Biochemist: The target is carbonic anhydrase, with this sequence: MNLRPFEQIFPTVGERVFVDPAATVIGDVVLGDDVSVWPGTVIRGDVNFIRIGARTNIQDGTIIHVTHDGPYGKPGGFATIIGEDVTIGHGAIVHACVIEDACLIGMGSTVLDGAVVKKNGFVGAGAVIPPGKTVGSGELWLGNPARCVRRLSDKEIEQLYYSAQHYLRLKDRYLASA

The starting minibinder is: SRFGLILSDEQIEAVIRVAARGYEIAIEYASEHVREISERRGPLTLRQLIDAFKNNSKVRMYVSNRNVQELEEWARQ

Modelled complex:
Amino acid sequence: MNLRPFEQIFPTVGERVFVDPAATVIGDVVLGDDVSVWPGTVIRGDVNFIRIGARTNIQDGTIIHVTHDGPYGKPGGFATIIGEDVTIGHGAIVHACVIEDACLIGMGSTVLDGAVVKKNGFVGAGAVIPPGKTVGSGELWLGNPARCVRRLSDKEIEQLYYSAQHYLRLKDRYLASA
Amino acid sequence: SRFGLILSDEQIEAVIRVAARGYEIAIEYASEHVREISERRGPLTLRQLIDAFKNNSKVRMYVSNRNVQELEEWARQ
């Protein structure tokens, strides 16, 4: 695993965590149990902290960063906090925001400072969630700038949990072949 | 040492604010989870709060490891 410190603060990982050799994790980052981090992903917790809950998958080429607590910004800056059973699609930008449990962040999407994606929120592929916006629980948001287009059906909500479980099984196969 | 201090609700919020680096969203989530602990266990000591920052699976998601270390050092004095 490519885990690097920043100013003597090392990332912490739980049990059965998979971090691809081509992924980079730096600084004040906690990865919960059964988290998977896929090739080319950068998770950099230097000027604020990053927390990623159990069974969350961070797919290929995703960038996760934070915002410092500077004199011209909000007190405390913005950490990035990602819950359990979340899917972060390929090439996403997750910056200084909160993503609650069992969300899907579509491939190539961008979630910006101070945004909150509530439980079972679905950010569509390529969507841009503007700073400070809230994706409501069970809502589907599309576009740039993204807007809520509808609520998810019960079946679509089940598919969010299935996505996390699929990656959980897949990363176990990677861990077994090491 | 300060570990034996029994904390008021105001003091708990202040300590959470330090641990979360003043990040208001993290303070709100951590406070909710800490309140659930105190409702179950009664008033918390500083030791119990710091232990939650380090070891509670929900609370630790909202605090900075650096700031918790600083709080722990301060508590030892």

Structural biologist: Every structure and binding outcome we discuss is computed, not measured.

Biochemist: Is the binder's A20->M mutant a weaker or stronger partner for the target?

Structural biologist: Weaker, the prediction suggests. A20, in the first helix, only grazes target F49, and the mutant cannot be placed reliably. Methionine may be too bulky here. The starting design remains our template, the best so far.

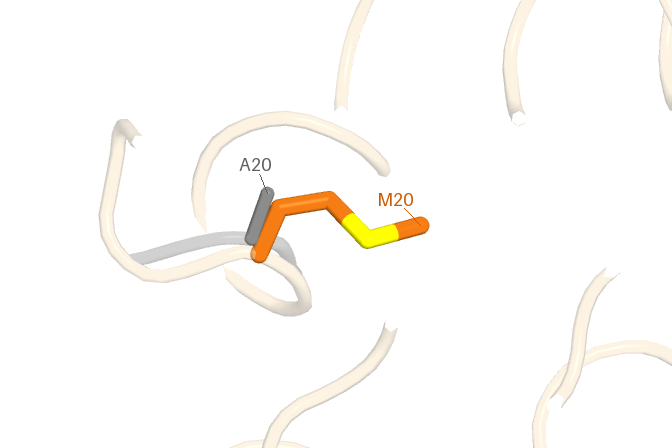
A20->M, with no target residue near enough to draw; close-ups show old side chains in gray, new ones in orange and target residues in blue. Throughout, dashed lines are the polar contacts of just the one model drawn; the text counts only contacts that most of the models share.

Biochemist: Suppose I25->Q and S64->I are introduced together. What happens to binding?

Structural biologist: It probably weakens. I25 rests against target V98, while loop residue S64 hydrogen-bonds to target D28 and touches F49. No dependable complex emerges. Glutamine is less hydrophobic and isoleucine lacks serine's hydroxyl, so either could be responsible.

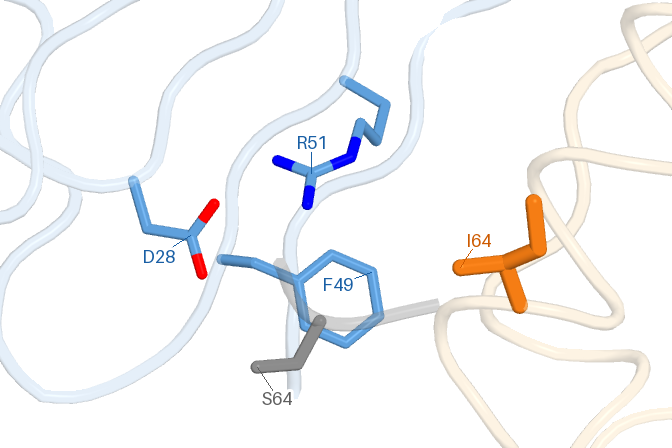
S64->I, overlaid on the template's pose, with target D28, F49 and R51.

Biochemist: Rate M61->Q: helps, hurts or neutral?

Structural biologist: It is predicted to hurt. M61, in the fourth helix, lies against the target's strand residues R51 and I52. With glutamine the binding mode is uncertain, perhaps because a polar amide suits that snug contact poorly.

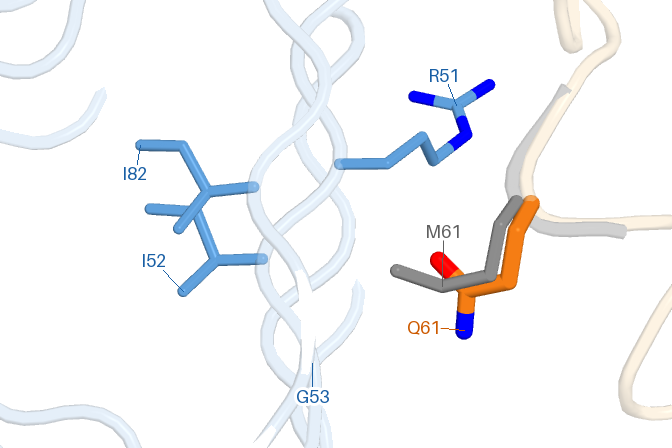
M61->Q with target R51, I52, G53 and I82.

Biochemist: Can I order R60->G, S64->F and N65->I together without losing binding?

Structural biologist: No, binding likely drops. R60 only brushes target R51, but S64 and the backbone of N65 both hydrogen-bond to target D28. The mutant finds no convincing placement. Glycine may loosen the helix, or the hydrophobic replacements may crowd the aspartate.

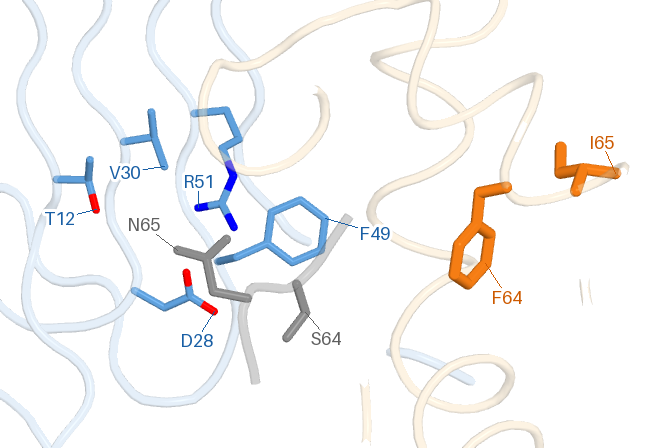
S64->F and N65->I, overlaid on the template's pose, with target T12, D28, V30, F49 and R51.

Biochemist: Does S64->R alone raise, lower or preserve binding?

Structural biologist: It lowers predicted binding, leaving no trustworthy pose. Arginine could in principle pair with target D28, but the space serine occupies beside D28 and F49 probably needs something small.

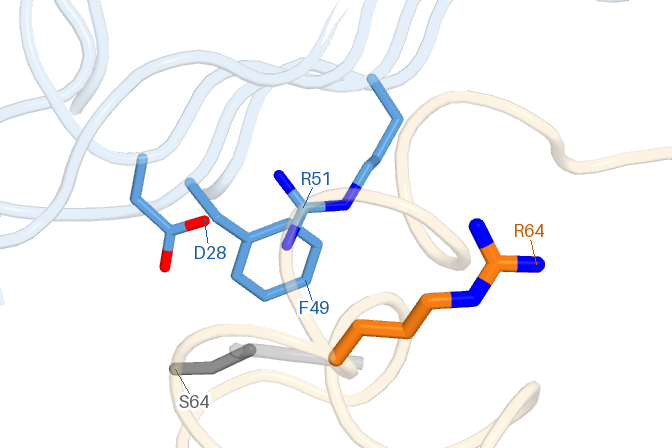
S64->R, overlaid on the template's pose, with target D28, F49 and R51.

Biochemist: Is the mutant with R60->L and N67->R stronger or weaker than the template?

Structural biologist: Stronger, as modelled. Where R60 only brushed target R51, L60 hydrogen-bonds to it through the backbone. Position 67 has no steady contact either way, and binder Y23 loses touch with target I81. Removing a positive charge near R51 may help, though neither mutation is isolated. This becomes the template.

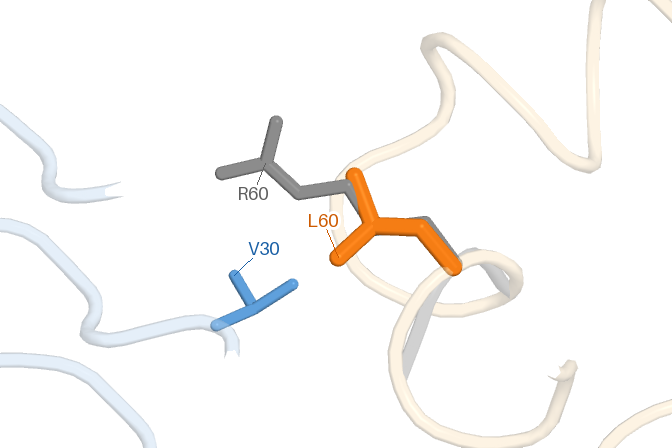
R60->L with target V30.

Biochemist: Do M61->V and Y62->N make a weaker or stronger partner?

Structural biologist: Much weaker, it appears, with no reliable complex. M61 covers target R51 and I52, and Y62 leans on target I81. Shortening both plausibly strips away nonpolar contact with these strands.

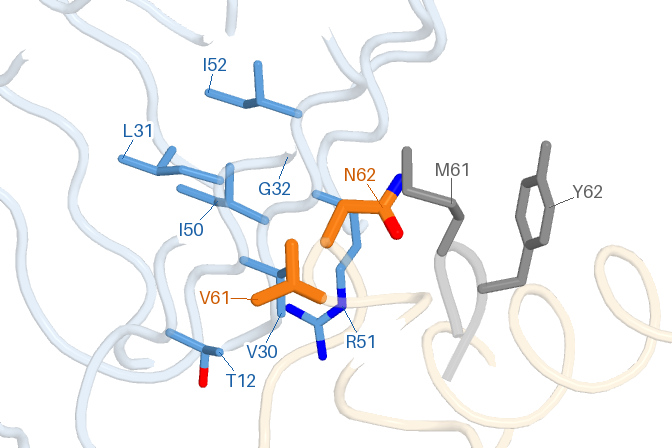
M61->V and Y62->N, overlaid on the template's pose, with target T12, V30, L31, G32, I50, R51 and I52.

Biochemist: Suppose we introduce Y23->Q. What happens?

Structural biologist: Binding likely improves. This loop tyrosine lies against target F78 and A79. Glutamine instead hydrogen-bonds to target N48 and the backbone of G76 and A79, while touching G76. Its amide, both donor and acceptor, seems well suited to exposed loop backbone. Q23 joins the template.

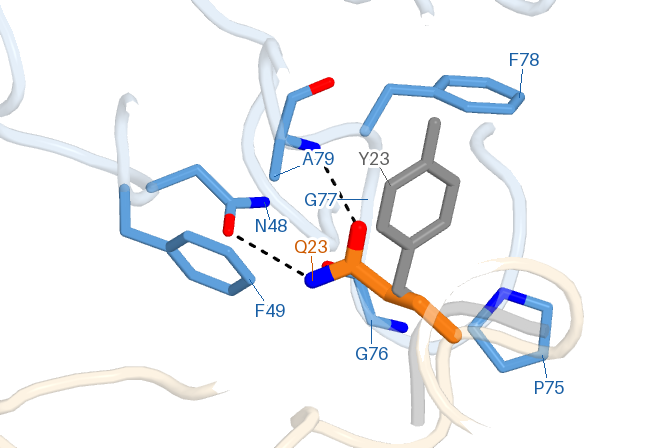
Y23->Q with target N48, F49, P75, G76, G77, F78 and A79.

Biochemist: How do you rate R21->Y with L60->E?

Structural biologist: The pair is predicted to hurt badly. Loop residue R21 forms a salt bridge with target D69, hydrogen-bonds to the V47 backbone and contacts N48 and F49; tyrosine merely rests on F49 and G76. E60 keeps the backbone bond to target R51 but loses the contact leucine makes with V30 in this template. Either loss could matter.

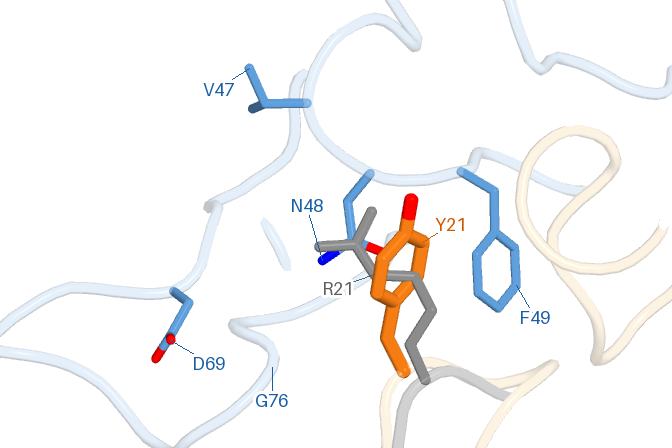
R21->Y with target V47, N48, F49, D69 and G76.

Biochemist: Can I order Y29->Q with R66->S and keep binding?

Structural biologist: No, expect a drop. Y29's hydrogen bond to target E100 disappears, as does R66's salt bridge to target E7, although serine still touches I9. Binder Q23 gains contact with target F78 and A79, apparently without compensating.

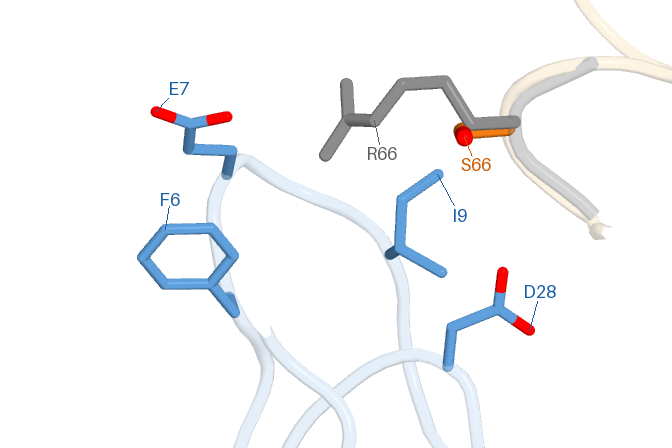
R66->S with target F6, E7, I9 and D28.

Biochemist: Do A20->E, R21->K and Y29->V together raise, lower or preserve binding?

Structural biologist: They lower it sharply in the prediction, and the placement is unreliable. Lysine keeps R21's charge but lacks its branched bonding group, valine cannot hydrogen-bond to target E100, and glutamate puts a charge near target F49. Their effects cannot be separated.

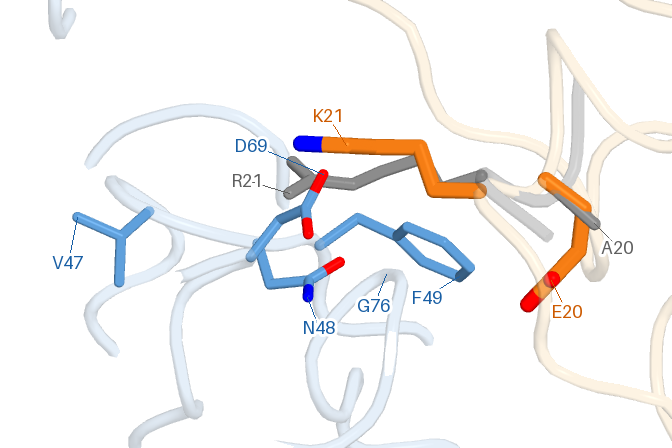
A20->E and R21->K with target V47, N48, F49, D69 and G76.

Biochemist: Is the mutant with Q23->E, L60->A and Y62->F stronger or weaker than the template?

Structural biologist: Far weaker, as computed. E23 touches target F78 but loses glutamine's hydrogen bonds, plausibly because carboxylate cannot donate to backbone carbonyls. A60 gives up target V30 and the bond to R51. F62 retains tyrosine's contact with target I81, making it the least obvious suspect.

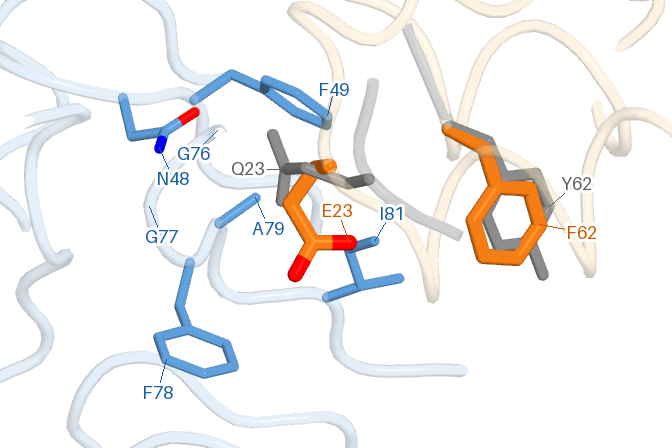
Q23->E and Y62->F with target N48, F49, G76, G77, F78, A79 and I81.

Biochemist: Do M61->V and V63->A give a weaker or stronger partner?

Structural biologist: Considerably weaker, it appears, with no settled binding mode. V63 bonds to target R51 through its backbone, which alanine could also do. Every replacement of M61 so far accompanies a predicted loss, suggesting its reach toward target R51 and I52 matters.

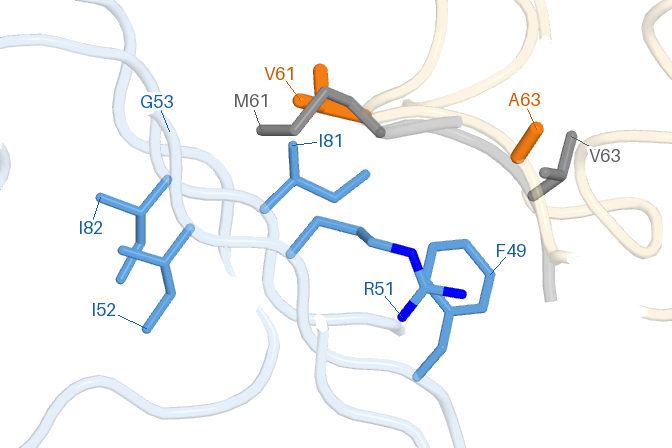
M61->V and V63->A with target F49, R51, I52, G53, I81 and I82.

Biochemist: Suppose R21->G, Q23->N and E32->S go in together?

Structural biologist: Binding probably weakens greatly. G21 loses arginine's whole network and only skims target G76. N23, one carbon shorter than glutamine, grazes target G76 through A79 without the hydrogen bonds. Position 32 has no steady contact either way, so the two loop mutations are likelier causes.

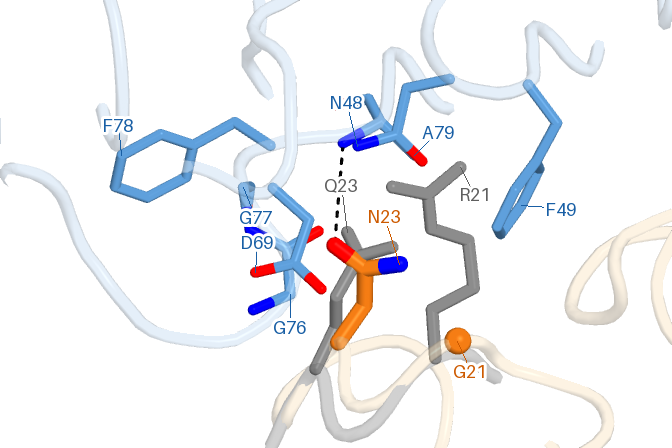
R21->G and Q23->N with target N48, F49, D69, G76, G77, F78 and A79.

Biochemist: Rate R21->Q with R66->Q: helps, hurts or neutral?

Structural biologist: Neutral in the prediction, so the template stays. Both salt bridges, to target D69 and E7, vanish; Q21 hydrogen-bonds to target N48 and Q66 has no steady partner. Binder Q23 gains target F78, and Y29 settles against target V98 and E100 as I25 leaves V98. These shifts may compensate, and neither bridge looks indispensable.

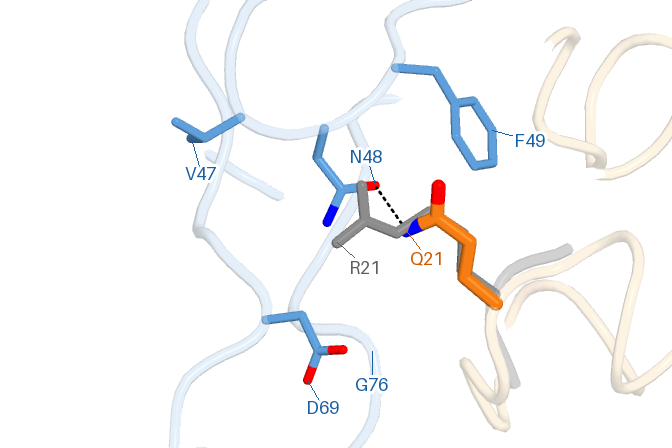
R21->Q with target V47, N48, F49, D69 and G76.

Biochemist: Can I order L5->K, Y29->K and Y62->F without worrying about binding?

Structural biologist: Yes, predicted binding improves, and all three enter the template. Position 5 has no steady contact before or after, K29 loses the bond to target E100, and F62 still meets target I81. Binder Q23 trades its N48 bond and G76 packing for a bond to the target's G77 backbone and contact with F49 and F78. Binder N65 loses a bond to target D28. These contacts don't clearly explain the gain.

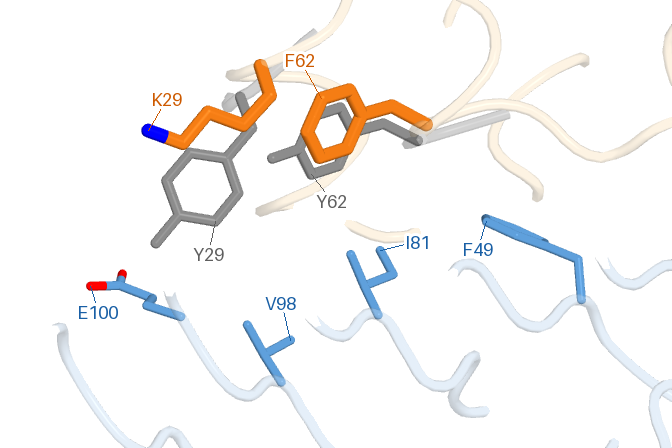
Y29->K and Y62->F with target F49, I81, V98 and E100.

Biochemist: Does I27->V raise, lower or preserve binding?

Structural biologist: It is expected to preserve it. Neither side chain at this second-helix position steadily contacts the target, and the template keeps isoleucine.

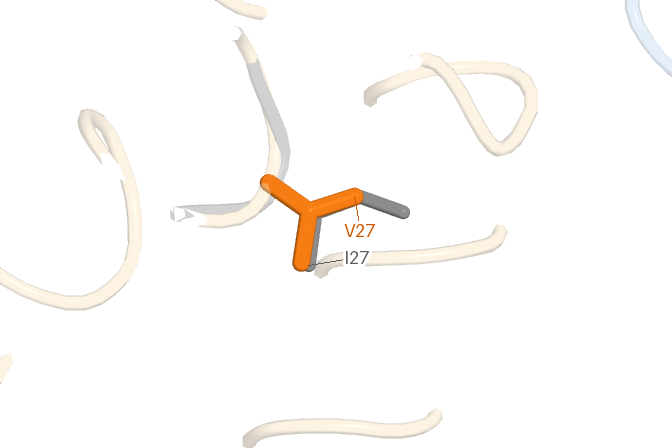
I27->V, with no target residue near enough to draw.

Biochemist: Is I25->V stronger or weaker than the template?

Structural biologist: Neither; it is modelled as about on par. Valine still reaches target V98, so the smaller hydrophobe seems sufficient. The template is unchanged.

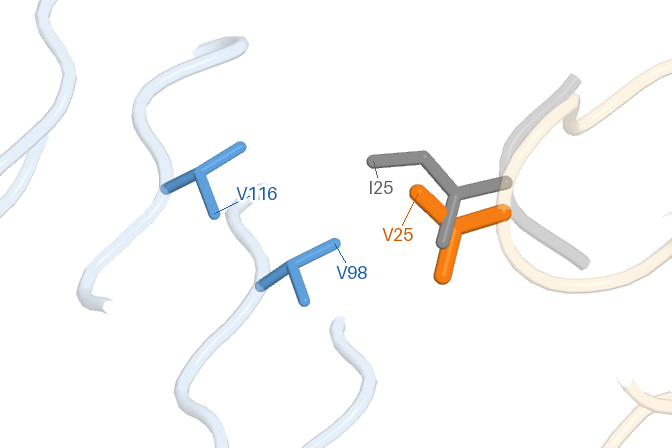
I25->V with target V98 and V116.

Biochemist: Which design comes out best?

Structural biologist: The one carrying L5->K, Y23->Q, Y29->K, R60->L, Y62->F and N67->R, with a confidently modelled interface and far better predicted binding than the start: SRFGKILSDEQIEAVIRVAARGQEIAIEKASEHVREISERRGPLTLRQLIDAFKNNSKVLMFVSNRRVQELEEWARQ

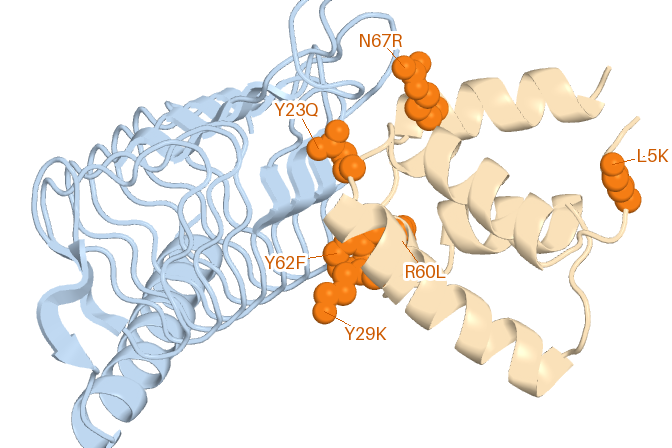
The whole final complex, with the target pale blue, the binder pale orange and side chains that differ from the start as orange spheres.

Biochemist: What does this target want from a binder?

Structural biologist: The predictions favor glutamine at binder position 23, bonding to the target's G76–A79 backbone, and methionine at 61, against target R51 and I52. They favor small, polar serine at 64, beside target D28 and F49. Single mutations support those three choices.

They also favor leucine at 60, an aromatic ring at 62 against target I81, and isoleucine or valine at 25 against target V98. The backbones of binder residues 60 and 63 hold target R51, and those of 65 and 66 hold D28. In the final model, binder R21 and R67 pair with target D69 and R66 with E7, though glutamines at 21 and 66 are tolerated together.

Avoid bulk at 20 and 64, and glutamine or valine at 61. Glutamate or asparagine at 23, and tyrosine, lysine or glycine at 21, also look unfavorable, although that evidence comes only from combined mutations.